Target, a PadR family transcriptional regulator from Morganellaceae: MANEQQLEPCLCNGKSVSRMFNPKQLRIYILHLLTGGINYGYELIKKIAEETAGFYCPSPGVIYPTLTLLEELGFISAGKDNGKGRKCYVITPEGRCFLLLKAEILAEVQLKLKYAQELKAGNQFANEIECAVDKFKSLLRHQIVIQQLTKEETTRVVEIINRAVERIEQVNAVLVAEGKSNG

Starting design, a 64-residue minibinder: GAYEAVMLEYLAFRALKEEVMAEVEARMSDGDEELQRLYDYLEFFFENNLDEYEDEMEEILESQ

Structure prediction before any mutation:
Amino acid sequence: MANEQQLEPCLCNGKSVSRMFNPKQLRIYILHLLTGGINYGYELIKKIAEETAGFYCPSPGVIYPTLTLLEELGFISAGKDNGKGRKCYVITPEGRCFLLLKAEILAEVQLKLKYAQELKAGNQFANEIECAVDKFKSLLRHQIVIQQLTKEETTRVVEIINRAVERIEQVNAVLVAEGKSNG
Amino acid sequence: GAYEAVMLEYLAFRALKEEVMAEVEARMSDGDEELQRLYDYLEFFFENNLDEYEDEMEEILESQ
Repeated sequence: MANEQQLEPCLCNGKSVSRMFNPKQLRIYILHLLTGGINYGYELIKKIAEETAGFYCPSPGVIYPTLTLLEELGFISAGKDNGKGRKCYVITPEGRCFLLLKAEILAEVQLKLKYAQELKAGNQFANEIECAVDKFKSLLRHQIVIQQLTKEETTRVVEIINRAVERIEQVNAVLVAEGKSNG
Repeated sequence: GAYEAVMLEYLAFRALKEEVMAEVEARMSDGDEELQRLYDYLEFFFENNLDEYEDEMEEILESQ
């Protein structure tokens, strides 16, 4: 019986796109973060965005169902808020044991975090690019703008990237000229 | 509605990725480590952002 390959030509054959975390990795990562003094869903969202160097900001619609699953499995417990009215999550002894059993998966998560951090640190234009994209997203979110301004903002981001590429090409051309004999 | 708005954002952002990646690819040459690092950064950045839009769209569908 046909499943997920209705009319698609297999362009998404797992070759071009990989999610930051698959569901198993995300569950283990959240469990790990709860050992480190984070107790609320919104703190998890902020911490994940920070540790992935801004590459991944999970939505509440991803985080809270994951927390519900972990609670159902007995790996975390929800307690009363300290007077703020929000659920407070704490890892259980069963959750700590499970986290230890899944150390290999946590290591995969930590390698992905390191890769993200190294990518961000290795790109001197990262802040400029991210600022331009944030502006692009802000304009898109305004409903009137989505219909009228997308091409202009695309051009702006492309210009920023072209300037970065031009600088790299200039440095590379100097290095090539110094390394070649006049031939 | 909310789903349509997110879908429009997704499509516009995907078009941005396609245009940006094409410009970088057109300038790449073998052995250019700095341009390869920029390419890797951009690909990872765009892919993760698109995944977030897809998650948001899926969340809206599940809430209906």

The binder lays two helices across a mostly helical site. Helix 1 runs along the target's V133, F136, L140 and V158. Helix 2 passes from the target's I168 over I129 and F55 to the loop residues R19, Y56 and C57. All structures and outcomes here come from computation, not experiment. Mutated residues always belong to the binder, and their contact partners to the target.

## Variant 1

Q: In helix 1, A12 rests against the target's L140, while V24 grazes I161 and V165. Is A12->M/V24->Y predicted to help or hurt?

A: It hurts badly, and no reliable binding mode emerges. Both side chains grow, so crowding is plausible, though either could be responsible.

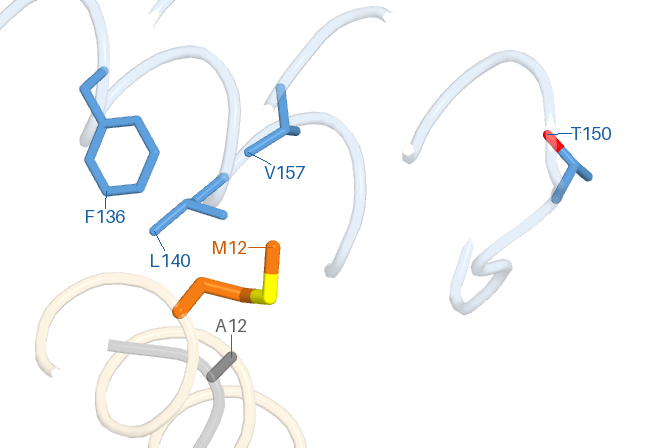
A12->M near the target's F136, L140, T150 and V157, with the old side chain gray, the new one orange and target residues blue. Each close-up shows one of several predicted models, with close polar atoms joined by dashes; some don't hold up in repeat predictions, and the text doesn't count them.

## Variant 2

Q: L35, in helix 2, contacts the target's V165. Is the L35->A variant expected to bind more strongly or more weakly than the best design so far?

A: More weakly, with an uncertain placement. Alanine is probably too short to cover this hydrophobic patch.

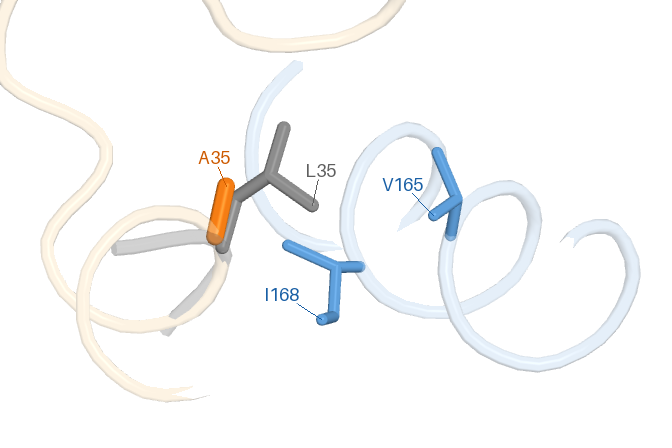
L35->A, laid onto the earlier design's pose, near the target's V165 and I168.

## Variant 3

Q: R27, in helix 1, lies against the target's N162 and V165, while E56, in helix 2, has no steady partner. What does R27->F/E56->R do to predicted binding?

A: It impairs binding severely, leaving no dependable model of the complex. A rigid ring may suit the partly polar surroundings of position 27 poorly, but the charge reversal at 56 could also matter.

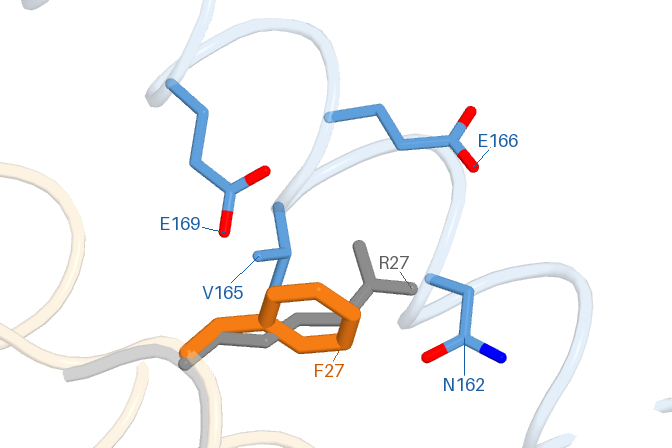
R27->F, laid onto the earlier design's pose, near the target's N162, V165, E166 and E169.

## Variant 4

Q: R27 meets the target's N162 and V165, and E34, in helix 2, touches I168. Does R27->F/E34->I help or hurt in the model?

A: It hurts greatly, and the binder's position is again unresolved. Suspicion falls on the recurring F27, although it is never tested alone.

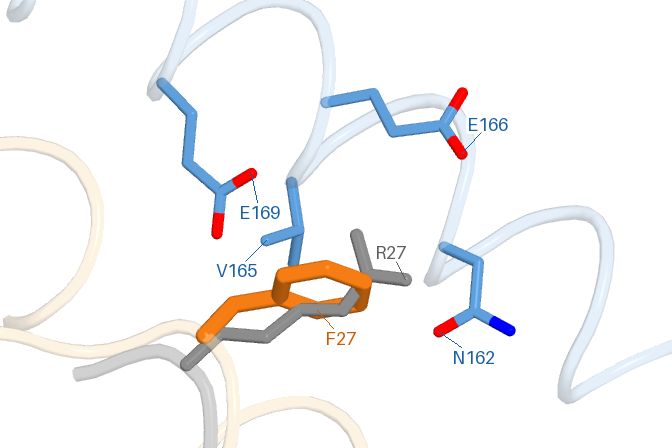
R27->F, laid onto the earlier design's pose, beside the target's N162, V165, E166 and E169.

## Variant 5

Q: R27->M/E56->Q replaces the arginine on the target's N162 and V165 and neutralizes a glutamate with no steady partner. Is predicted binding stronger or weaker?

A: Weaker, with no trustworthy pose. Methionine is long and flexible but lacks arginine's polar tip, which may matter here. The effect of Q56 cannot be separated out.

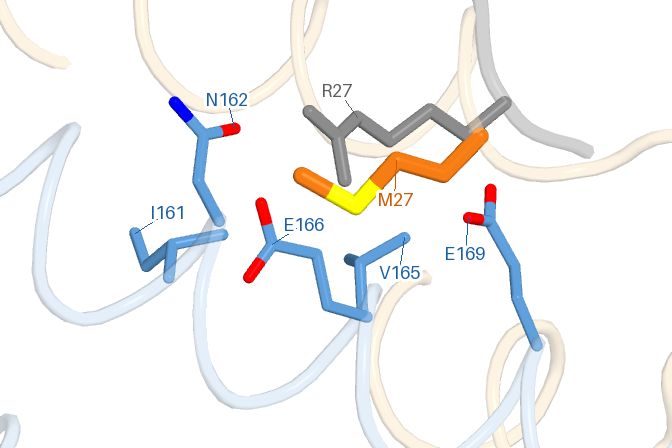
R27->M, laid onto the earlier design's pose, near the target's I161, N162, V165, E166 and E169.

## Variant 6

Q: F13, in helix 1, sits among the target's V133, F136 and K137, and E34 touches I168. How does F13->I/E34->V affect computed binding?

A: It impairs binding, and the docking becomes uncertain. Isoleucine may not fill the ring's space, and both new residues are beta-branched, which tends to disfavor helices.

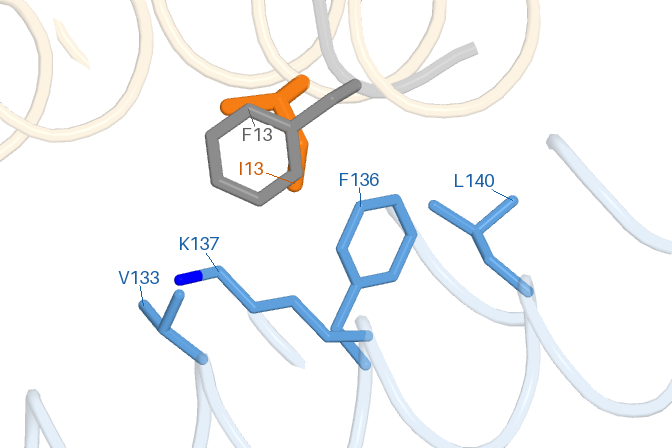
F13->I near the target's V133, F136, K137 and L140.

## Variant 7

Q: E9, in helix 1, touches the target's L140 and forms a salt bridge with R141. Y53, in helix 2, just brushes K137. Is E9->L/Y53->H expected to help or hurt?

A: It hurts considerably, and no convincing pose is found. Leucine cannot keep the salt bridge, a likely cost, though H53 may contribute.

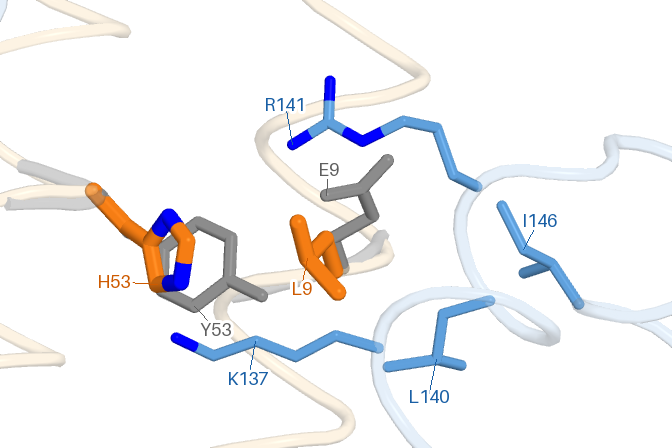
E9->L/Y53->H, laid onto the earlier design's pose, near the target's K137, L140, R141 and I146.

## Variant 8

Q: R27 contacts the target's N162 and V165. D55, in helix 2, pairs with R19 and touches V62. Is R27->Q/D55->Q a stronger or weaker predicted binder than the best design so far?

A: Neither; it is about on par and is not kept. Q27 only skims N162, V165 and E169. Q55 retains V62, but the salt bridges from binder positions 54 and 55 to R19 disappear, while the binder's D51 gains a hydrogen bond to R19's backbone. Polar, uncharged replacements seem tolerable, at least together.

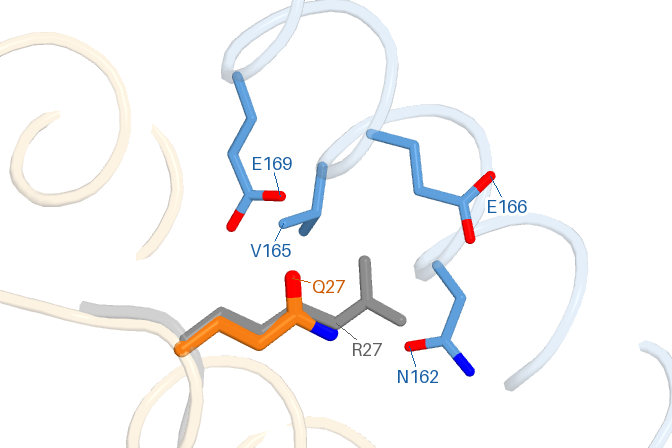
R27->Q near the target's N162, V165, E166 and E169.

## Variant 9

Q: In helix 2, D40 lightly touches the target's Y115 and L119, while F44 nestles among M20, F55, Y115, A116 and L119. What does D40->W/F44->V do to modelled binding?

A: It impairs binding sharply, and the complex cannot be modelled reliably. Valine probably leaves this hydrophobic pocket underfilled, and the bulky tryptophan may add trouble of its own.

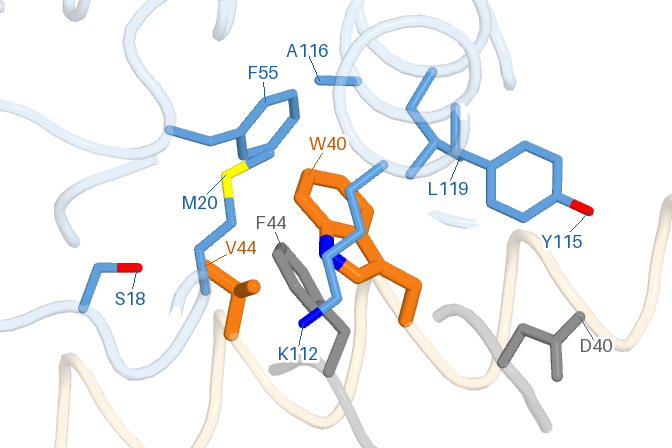
D40->W/F44->V near the target's S18, M20, F55, K112, Y115, A116 and L119.

## Variant 10

Q: M7, in helix 1, makes no lasting target contact, and L35 touches V165. Is M7->E/L35->M predicted to help or hurt?

A: It helps, and both mutations are carried forward. M35 reaches the target's I168 as well as V165, and the binder's E56 gains a salt bridge to R141, though its E19 and R27 slip off V158 and N162. E7 still has no steady partner. Better hydrophobic coverage would fit alanine's poor showing at 35, but the credit cannot be divided.

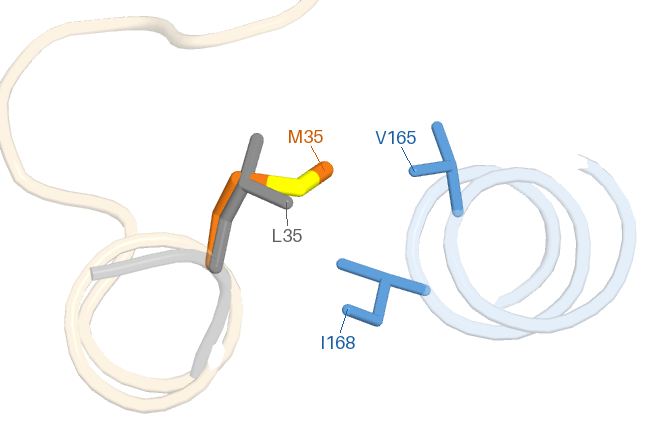
L35->M near the target's V165 and I168.

## Variant 11

Q: F45, in helix 2, presses against the target's F55, E130 and V133. Is F45->L expected to bind more strongly or more weakly than the best design so far?

A: Much more strongly, and L45 is kept. Leucine retains only F55. The binder's Y41 also leaves E130, while its E19 regains V158 and its N49 settles against K137. Removing a large ring from beside the charged E130 may let the helices seat better.

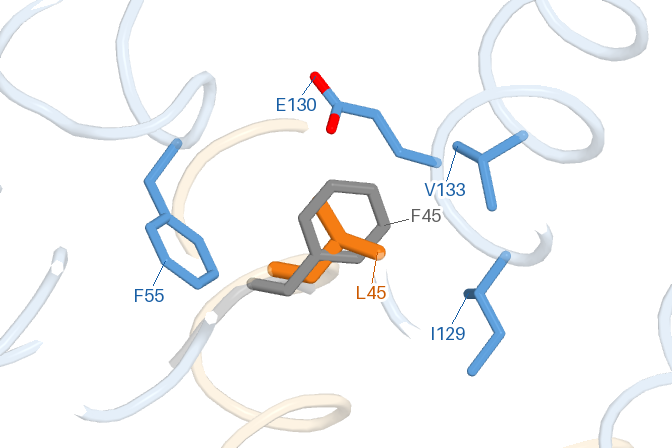
F45->L near the target's F55, I129, E130 and V133.

## Variant 12

Q: L45 now contacts the target's F55. What does L45->Y do to predicted binding?

A: It impairs binding, so leucine stays. Tyrosine touches F55, E130 and V133, just as phenylalanine did. The binder's Y41 loses its hydrogen bond to the backbone of A126, and its N49 and E59 lose their respective grips on K137 and S59. Both aromatics trail leucine, suggesting that a ring is too bulky here.

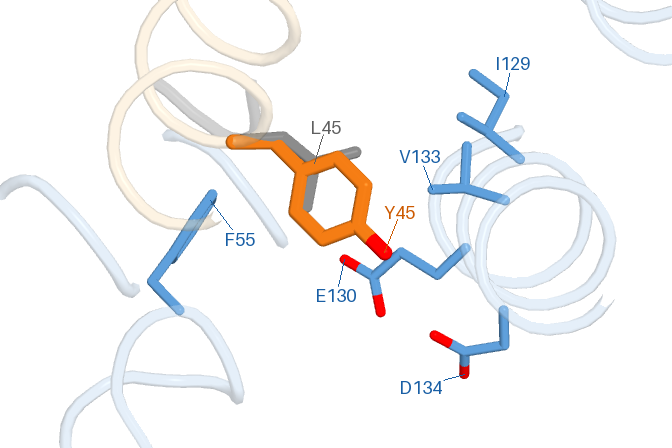
L45->Y near the target's F55, I129, E130, V133 and D134.

## Variant 13

Q: In helix 2, D51 lies against the target's R19, while E59 hydrogen-bonds to S59 and touches G61. Does D51->A/E59->A help or hurt computed binding?

A: It helps, and both alanines are carried forward. A51 contacts R19 and Y56, whereas A59 only grazes G61 and V62. New hydrogen bonds join the binder's N48 to the backbone of M20, and its D55 to Y56. Small, helix-favoring residues may allow a closer fit to these loops, though neither mutation is isolated.

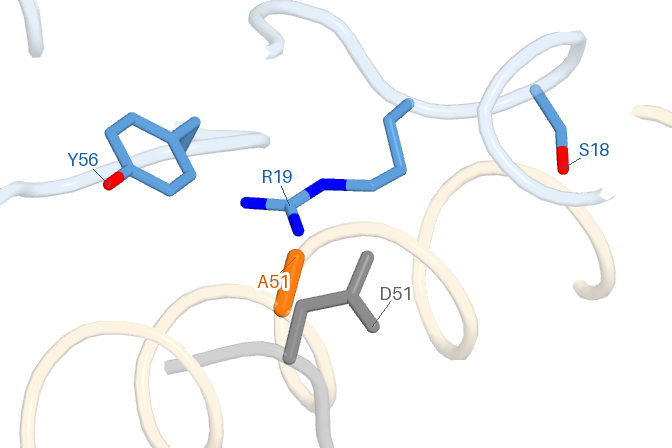
D51->A near the target's S18, R19 and Y56.

## Variant 14

Q: R27 now hydrogen-bonds to the target's N162, touches V165 and forms a salt bridge with E169. E52, in helix 2, contacts Y56 and C57, hydrogen-bonds to C57's backbone and pairs with K137. Is R27->Y/E52->D a stronger or weaker predicted binder than the best design so far?

A: Far weaker, and the pose shifts. Y27 merely brushes E169, D52 hardly reaches Y56, and the binder's L16 leaves T154 and V157. Aspartate is probably too short to bridge C57 and K137, and tyrosine seems a poor substitute for arginine's flexible, charged arm.

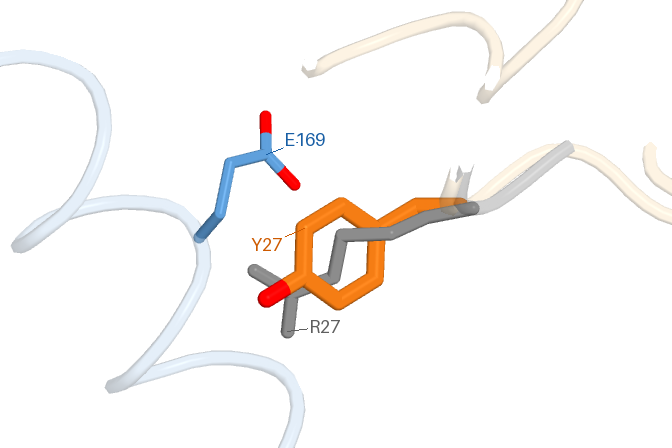
R27->Y near the target's E169, with the old binder laid onto the new pose.

## Variant 15

Q: N48, in helix 2, hydrogen-bonds to the backbone of the target's M20 and touches F55. How does N48->D affect expected binding?

A: It impairs binding greatly. D48 makes only glancing contact with R19, M20 and F55. The binder's D55 loses its bonds to R19 and Y56, and its F44 loses A116. Aspartate is similar in size but charged and unable to donate a side-chain hydrogen bond, so the amide probably matters.

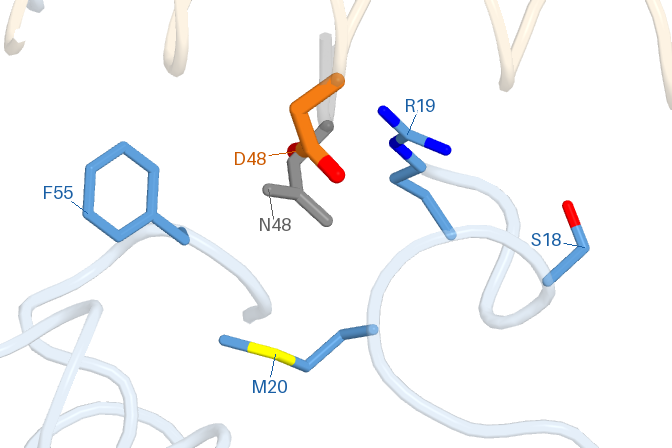
N48->D near the target's S18, R19, M20 and F55.

## Variant 16

Q: In helix 2, L42 contacts the target's I129 and I161, and E56 forms a salt bridge with R141. Is L42->N/E56->D predicted to help or hurt?

A: It hurts badly. N42 scarcely reaches I129, D56 trades R141 for a hydrogen bond to S59, and the binder's L16 loses T154 and V157. A polar residue between isoleucines and a shortened acid are both plausible causes.

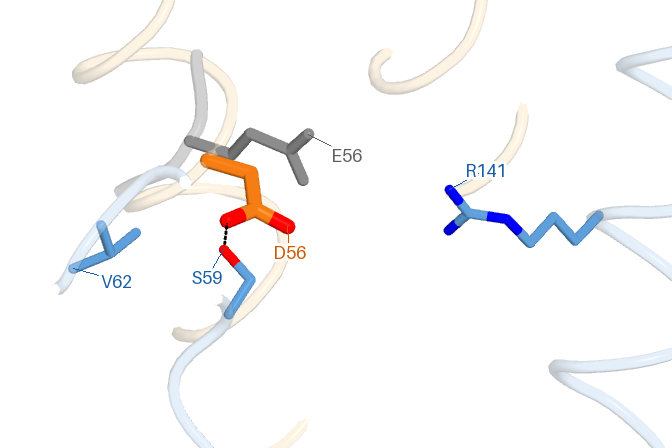
E56->D near the target's S59, V62 and R141.

## Variant 17

Q: Y41, in helix 2, lies among the target's F55, L119, K120, N123, A126 and I129, hydrogen-bonding to A126's backbone. F44 fills the neighboring pocket of M20, F55, Y115, A116 and L119. Is Y41->R/F44->V expected to bind more strongly or more weakly than the best design so far?

A: Far more weakly, with no credible placement. Losing both rings probably strips away much hydrophobic packing, though neither loss is tested alone.

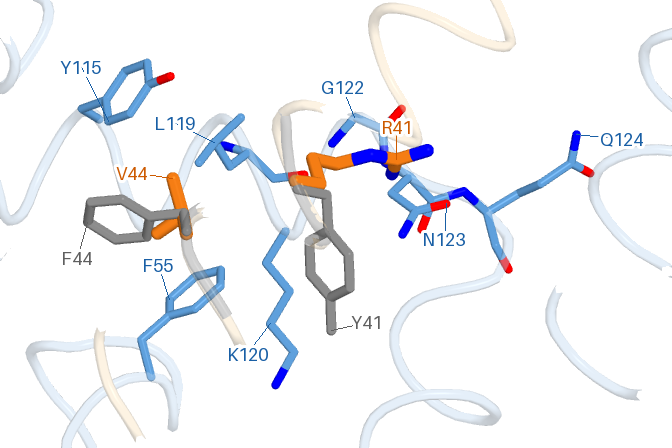
Y41->R/F44->V, laid onto the earlier design's pose, near the target's F55, Y115, L119, K120, G122, N123 and Q124.

## What the target wants

The best design overall is variant 13, carrying M7->E/L35->M/F45->L/D51->A/E59->A. It has a confidently modelled interface and is predicted to bind far better than the start.

Final design: GAYEAVELEYLAFRALKEEVMAEVEARMSDGDEEMQRLYDYLEFLFENNLAEYEDEMEAILESQ

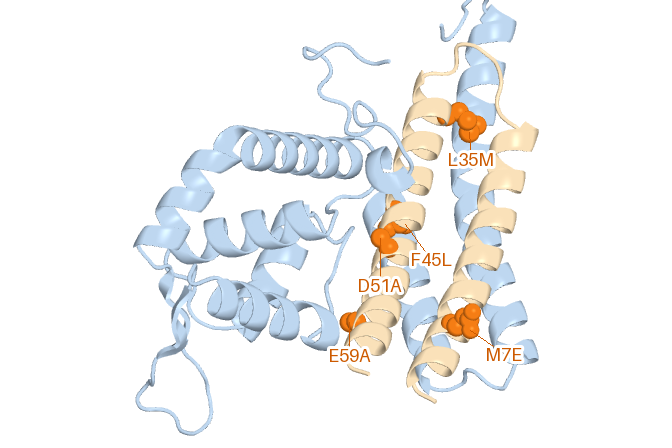
The final complex, with the target pale blue, the binder pale orange and side chains that differ from the start as orange spheres.

The predictions favor a hydrophobic core with well-matched side chains. The binder's Y41 and F44 flank the target's F55, F13 and L16 cover F136, L42 meets I129 and I161, and M35 spans V165 and I168. At position 45, leucine is preferred to phenylalanine or tyrosine.

Around that core, they favor polar groups with the right reach: the binder's N48 to the backbone of M20, E52 to C57 and K137, and E9 and E56 to R141. Binder position 27 appears to suit a flexible polar residue, and alanines at 51 and 59 work well together.

The clearest things to avoid in the binder are aspartate at 48, alanine at 35 and the aromatics tried at 45. Paired mutations also argue, less firmly, against added bulk at 12 and 24, rings or methionine at 27, valine at 44, asparagine at 42 and shorter acids at 52 and 56.